An isoleucine on a helix of the bacterial UPF0234 protein CL658_03465 offered a greasy foothold amid asparagines and lysines. A 78-residue helical minibinder lay across this site, reaching a tyrosine in a nearby loop. All structures and binding effects here were computed rather than measured, and may be mistaken.

Target: MADKHSFDIISKINLQQLDDAINQALREISNRYDLKDSKTTLEFNNTDNILTLESENDYKLTAAKDIFNNHLIKRKISIKAFNFHDPEKATGSRIRQKATVQQGIPQEKSKEIVKFIKSLNTKTQAQITGDSLRVTGKKIDDLQTIIQELKNSSIDCAMSFENFK

Starting binder: RRRYSREERREREREFRAFEAEFIQRMSDQEELRREVRRSGDEQRYREVREFLPQVRGHLIQYYNFERAEYEEFRRQQ

Here is the predicted structure of the unmutated complex.
Amino acid sequence: MADKHSFDIISKINLQQLDDAINQALREISNRYDLKDSKTTLEFNNTDNILTLESENDYKLTAAKDIFNNHLIKRKISIKAFNFHDPEKATGSRIRQKATVQQGIPQEKSKEIVKFIKSLNTKTQAQITGDSLRVTGKKIDDLQTIIQELKNSSIDCAMSFENFK
Amino acid sequence: RRRYSREERREREREFRAFEAEFIQRMSDQEELRREVRRSGDEQRYREVREFLPQVRGHLIQYYNFERAEYEEFRRQQ
């Protein structure tokens, strides 16, 4: 007898798709007239989840970042997952910019999501489980309402809804 | 002022025309990306595109205007 239903809220970037987006961005950069000689680099370190973009100057850095974001969008990777920090000086008068890449839901965002779910006044429970959340309730309709409201929310967090039971 | 050879002037013009053609293509590509995402029905993805693409368009226009002004000044000096 299944008298409880649940789903998980996760945020997970497919690393193969990210690698493809990086490679396509670098290929486009190498072919653009205004960028081809810029020696622009774009690298992702999976150990610390840091993406590093480096280019010749502010203009070319901005153009490369725009190209990268286009390729994320094309591959259905949320650009919200990439939190770019302020540009910094690199060797040889070059400019470097790092982004923290969201893998999993940050604790601050998990708390915000739990608070949002509670505000919907459904008979459900939301539990933070490491870098994801589990929402449990007796009524499937309540869970569907939560999913719909989260999709329509302004919460600045890439979210996927999985393991619907 | 520095005078450029006929071949140097032709090369500068070819470079600018290539840049101009790329700019036109980039503007078209941005609009096609917006249309693709709209057609997909993915509301979250479309919200991101509506926020992001005007910034790219602004950047592209600024860069084109700067390059065009530089080229026109080069032309005026010849």

Every swap was made in the binder, and each round was compared with the reference, the best design up to then.

In the first round's computational screen, tryptophan in place of Phe19 and Leu33, aspartate in place of Glu22 and phenylalanine in place of His59 were predicted to weaken binding greatly. No reliable pose emerged. Bulkier rings may have crowded target Tyr33 and Ile73, and phenylalanine could not replace histidine's hydrogen bond to target Asp66.

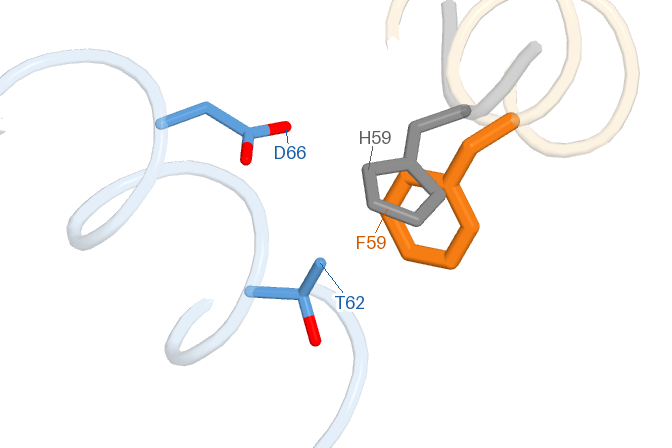
Phenylalanine in place of His59 near target Thr62 and Asp66, overlaid on the earlier pose, with the old side chain gray, the new orange and the target blue. Only one of the repeated predictions is pictured each time, with dashes for its possible hydrogen bonds; some don't hold up in repeat predictions, and the text doesn't count them.

Leucine in place of Phe19 and Gln30, aspartate in place of Glu22 and serine in place of Arg47 presumably made the binder inferior in predicted binding. Position 19 left target Tyr33 and Asp34, Asp22 sat near the like-charged Asp34, and position 47 lost its hydrogen bond to target Lys151's backbone. Any of these could have mattered.

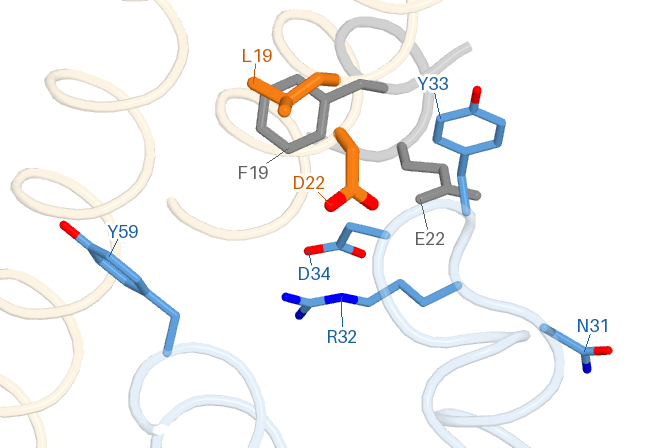
Aspartate in place of Glu22 and leucine in place of Phe19, near target Tyr33 and Asp34.

Histidine in place of Phe66 may have rendered the binder more potent, according to the prediction. The phenylalanine had made no lasting contact, whereas the smaller, more polar ring rested against target Tyr59. Binder Arg47 also gained a hydrogen bond to target Asn152, though Phe19 slipped off target Tyr33. This variant became the reference.

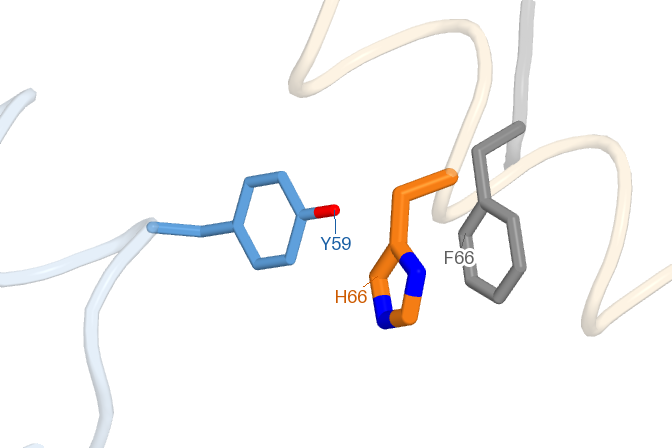
Histidine in place of Phe66, beside target Tyr59.

The predicted binding verdict for isoleucine in place of Ala18, leucine in place of Gln30, phenylalanine in place of Arg45 and alanine in place of Leu60: improved. Arg45 had bonded to target Ile73's backbone but sat near the positive Lys76. Phe45 removed that repulsion and nestled against Ile73, Lys76 and Ile77. Ile18 kept alanine's contact with target Tyr33, while positions 30 and 60 made little or none. Credit could not be divided, and all four swaps entered the reference.

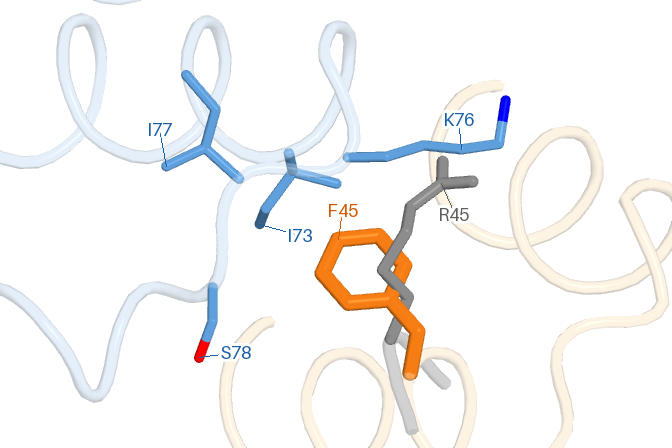
Phenylalanine in place of Arg45, among target Ile73, Lys76, Ile77 and Ser78.

In the screen, glycine in place of Gln44 was predicted to leave binding about unchanged. Glutamine had leaned on target Lys151 and glycine only grazed it, so that contact seemed dispensable.

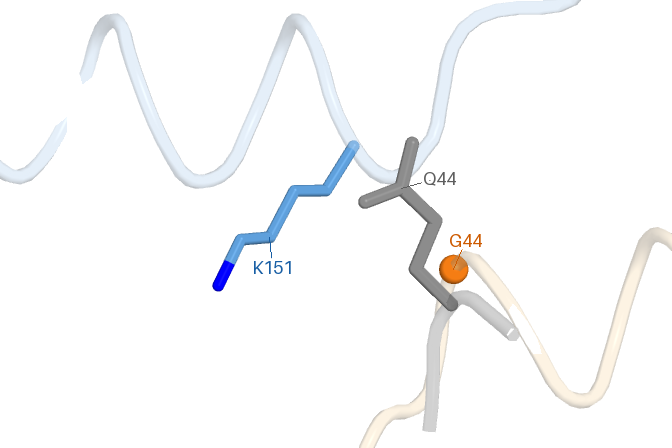
Glycine in place of Gln44, near target Lys151.

Tyrosine in place of Arg26 presumably left predicted binding on par with the reference. It traded packing against the like-charged target Arg32 for a hydrogen bond to target Asn70, with no evident benefit.

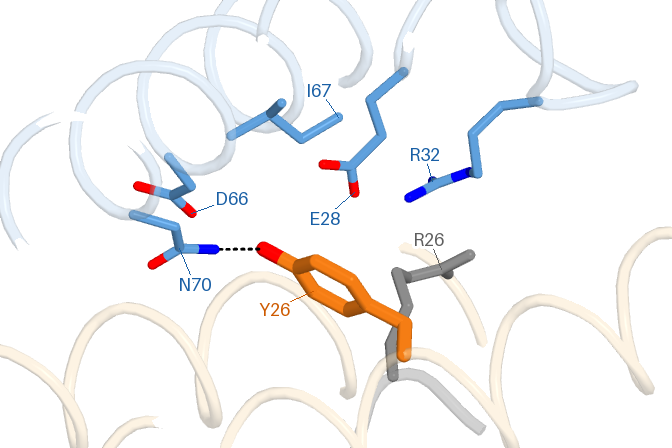
Tyrosine in place of Arg26, with target Arg32 and Asn70.

Methionine in place of Glu15, aspartate in place of Leu33 and Phe45, and arginine in place of His59 may have rendered the modelled binder less potent. Both aspartates abandoned the patch around target Ile73, plausibly because short charged side chains suit a greasy surface poorly. Met15 lost the hydrogen bond to target Tyr33. A new salt bridge from Arg59 to target Asp66 did not rescue the set.

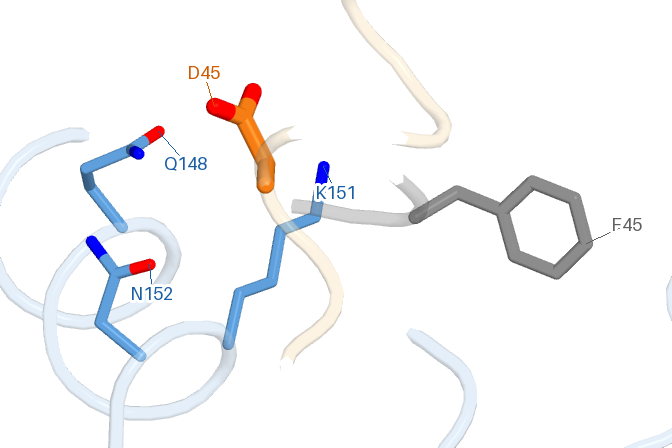
Aspartate in place of Phe45 near target Gln148, Lys151 and Asn152, with the old binder overlaid on the new pose.

The predicted verdict for alanine in place of Val56: steady. Alanine still touched target Asp66, and binder Phe52 now did too, so valine's extra bulk appeared unnecessary.

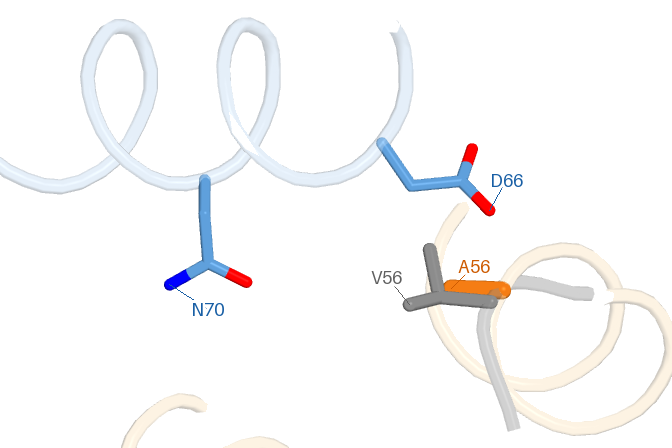
Alanine in place of Val56, near target Asp66 and Asn70.

Threonine in place of Ile18, serine in place of Leu30, and valine in place of Tyr63 and His66 were predicted to weaken binding. None of the new residues held onto the target. Tyr63 had hydrogen-bonded to target Asp34 and, like His66, covered target Tyr59; valine was probably too short for either job. Position 18 also lost target Tyr33.

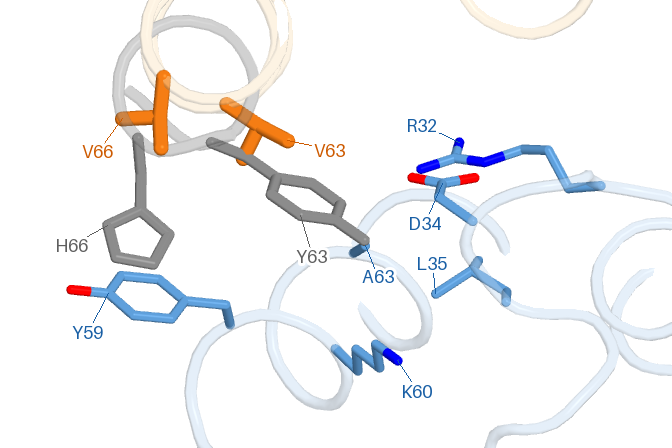
Valine in place of Tyr63 and His66, near target Asp34, Tyr59 and Ala63.

Glutamine in place of Ser40, isoleucine in place of Phe52, alanine in place of Val56 and asparagine in place of His59 presumably kept predicted binding level with the reference. Ile52 retained target Ile79 but gave up Asn69 and Ile73. Binder Leu53 moved onto Ile73 and Gln40 reached target Lys76, perhaps compensating. Asn59 preserved the hydrogen bond to target Asp66.

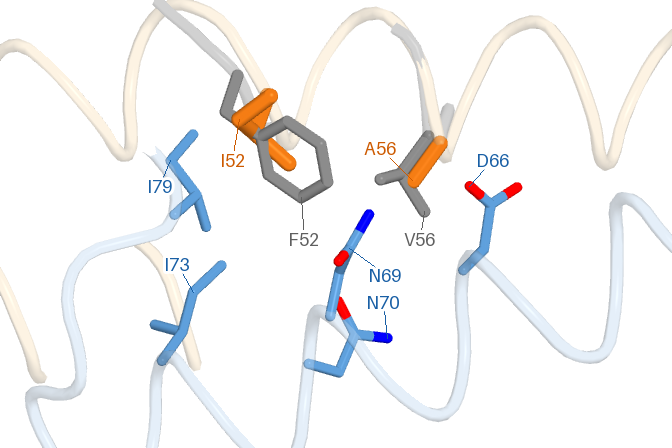
Isoleucine in place of Phe52 and alanine in place of Val56, near target Asp66, Ile73 and Ile79.

Glutamine in place of Arg26, phenylalanine in place of Glu48, alanine in place of Val49 and lysine in place of Gln62 may have lowered potency, by the prediction. Glu48 had hydrogen-bonded to target Ser78 and the backbone of Ile79, whereas phenylalanine could only lie against Ser78 and Lys80. Ala49 lost target Ile73, and Gln26's new hydrogen bond to target Arg32 did not make up the difference.

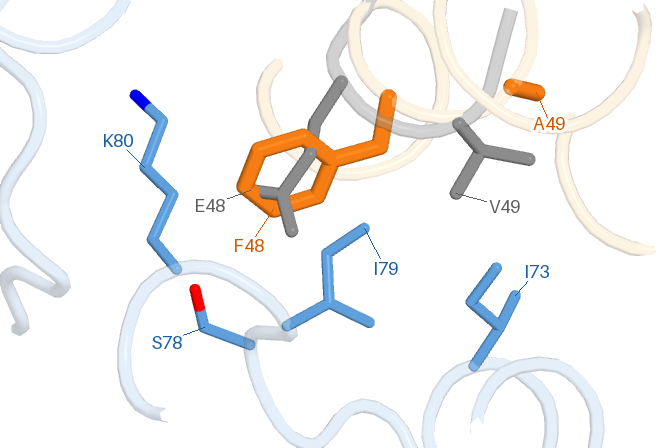
Phenylalanine in place of Glu48 and alanine in place of Val49, near target Ile73, Ser78, Ile79 and Lys80.

The predicted verdict for aspartate in place of Glu15: steady. The shorter acid kept both the packing and the hydrogen bond with target Tyr33.

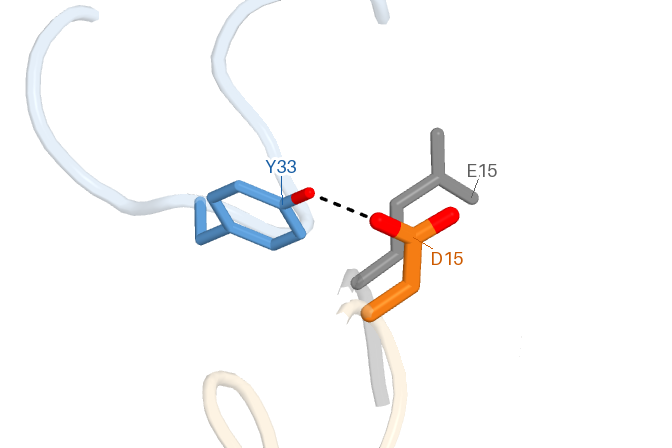
Aspartate in place of Glu15, beside target Tyr33.

In the screen, arginine in place of Glu48 was predicted to weaken binding. Arginine merely brushed target Ser78, both hydrogen bonds disappeared, and binder Leu33 and Phe45 lost some packing. This lone swap suggested that the site needed an acceptor for the target's hydroxyl and backbone amide, which neither arginine nor phenylalanine supplied.

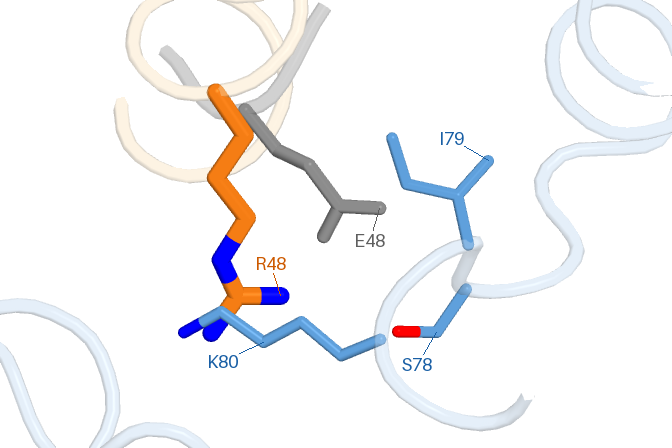
Arginine in place of Glu48, near target Ser78, Ile79 and Lys80.

Alanine in place of Val49 presumably left the binder on par with the reference in predicted binding. Made alone, this swap kept contact with target Ile73, pointing further toward position 48 as the cause of the earlier four-swap loss.

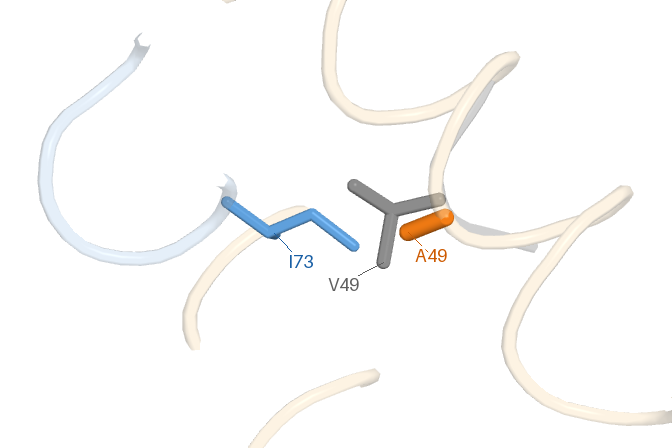
Alanine in place of Val49, beside target Ile73.

Aspartate in place of Glu15, tyrosine in place of Arg26, and alanine in place of Phe52 and Val56 may have left the modelled binder equally potent. Asp15, Tyr26 and Ala56 made the same contacts as before. Ala52 hardly reached target Ile73 and Ile79, but binder Leu53 again settled on Ile73, possibly covering for the missing ring.

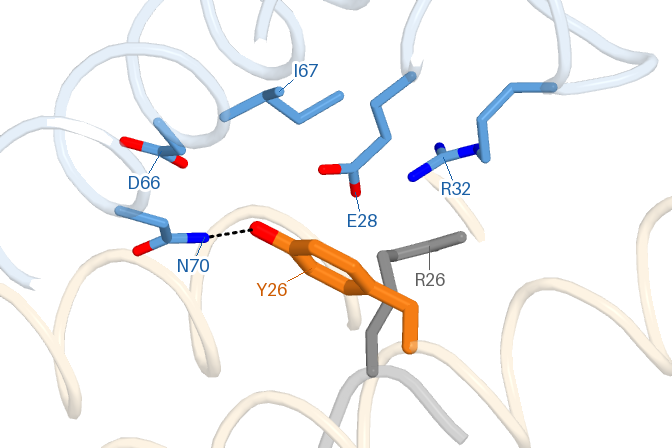
Tyrosine in place of Arg26, with target Arg32, Asp66 and Asn70.

The predicted verdict for glutamine in place of Arg1, asparagine in place of Glu15, lysine in place of Arg26 and arginine in place of Tyr63: worsened. Gln1 made no contact, Asn15 still bonded to target Tyr33, and Lys26 remained near the positive target Arg32. Arg63 hydrogen-bonded to target Tyr59 but lost Asp34 and Ala63, while binder His66 came off Tyr59. Position 63 was the likeliest cause, though not isolated.

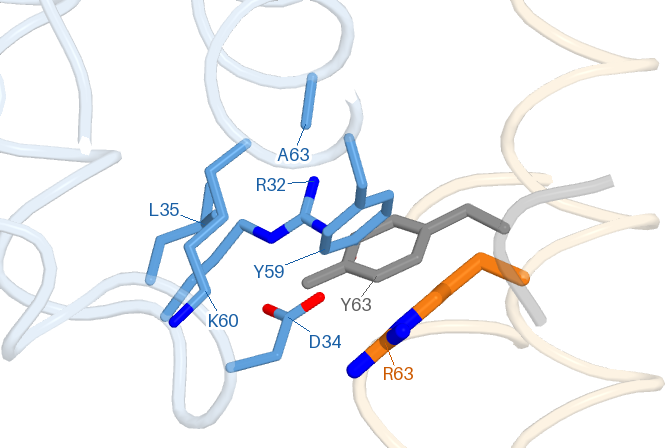
Arginine in place of Tyr63, near target Asp34, Tyr59 and Ala63.

In the screen, serine in place of Arg26 was predicted to leave binding about unchanged. Serine made no lasting contact, and binder Glu22 moved against target Arg32. As with tyrosine, losing the arginine's packing and its repulsion together seemed to matter little.

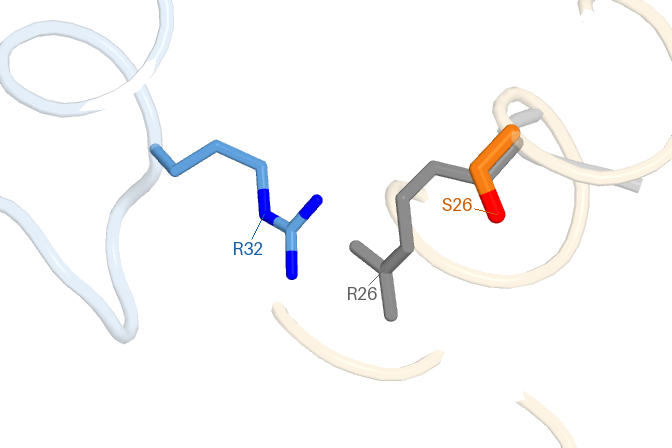
Serine in place of Arg26, near target Arg32.

The best design overall was the fourth round's, carrying Ile18, Leu30, Phe45, Ala60 and His66. It was predicted to bind better than the start, with a confidently modelled interface.

Final binder: RRRYSREERREREREFRIFEAEFIQRMSDLEELRREVRRSGDEQFYREVREFLPQVRGHAIQYYNHERAEYEEFRRQQ

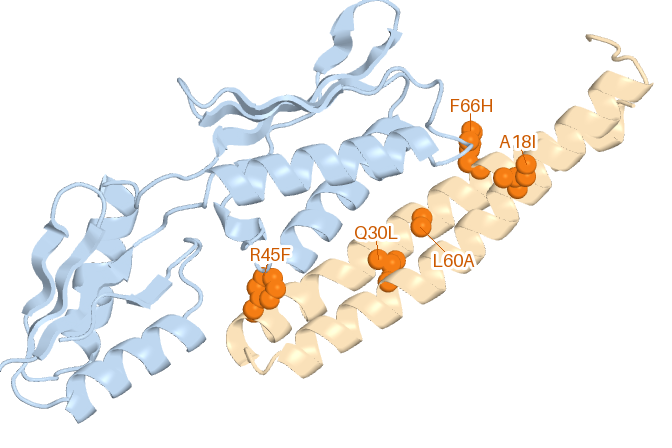
The final complex, with the target pale blue, the binder pale orange and side chains changed from the start as orange spheres.

The predictions favored a hydrogen-bond acceptor, glutamate, at binder position 48, facing target Ser78 and Ile79, and histidine over phenylalanine at 66, against target Tyr59. Evidence from combined swaps also favored hydrophobic Leu33 and Phe45 around target Ile73, Tyr63 bridging target Asp34 and Tyr59, Ile18 and Phe19 against the target's Tyr33 loop, and Arg47 reaching target Lys151. Hydrogen-bonding side chains appeared to suit position 15, facing target Tyr33, and position 59, facing target Asp66. Positions 26, 44, 49, 52 and 56 tolerated smaller residues. The clearest thing to avoid was arginine at 48. Less certainly, the predictions disfavored phenylalanine there, acids at 33 and 45, loss of Tyr63, and tryptophans at 19 and 33 combined with a nonpolar residue at 59.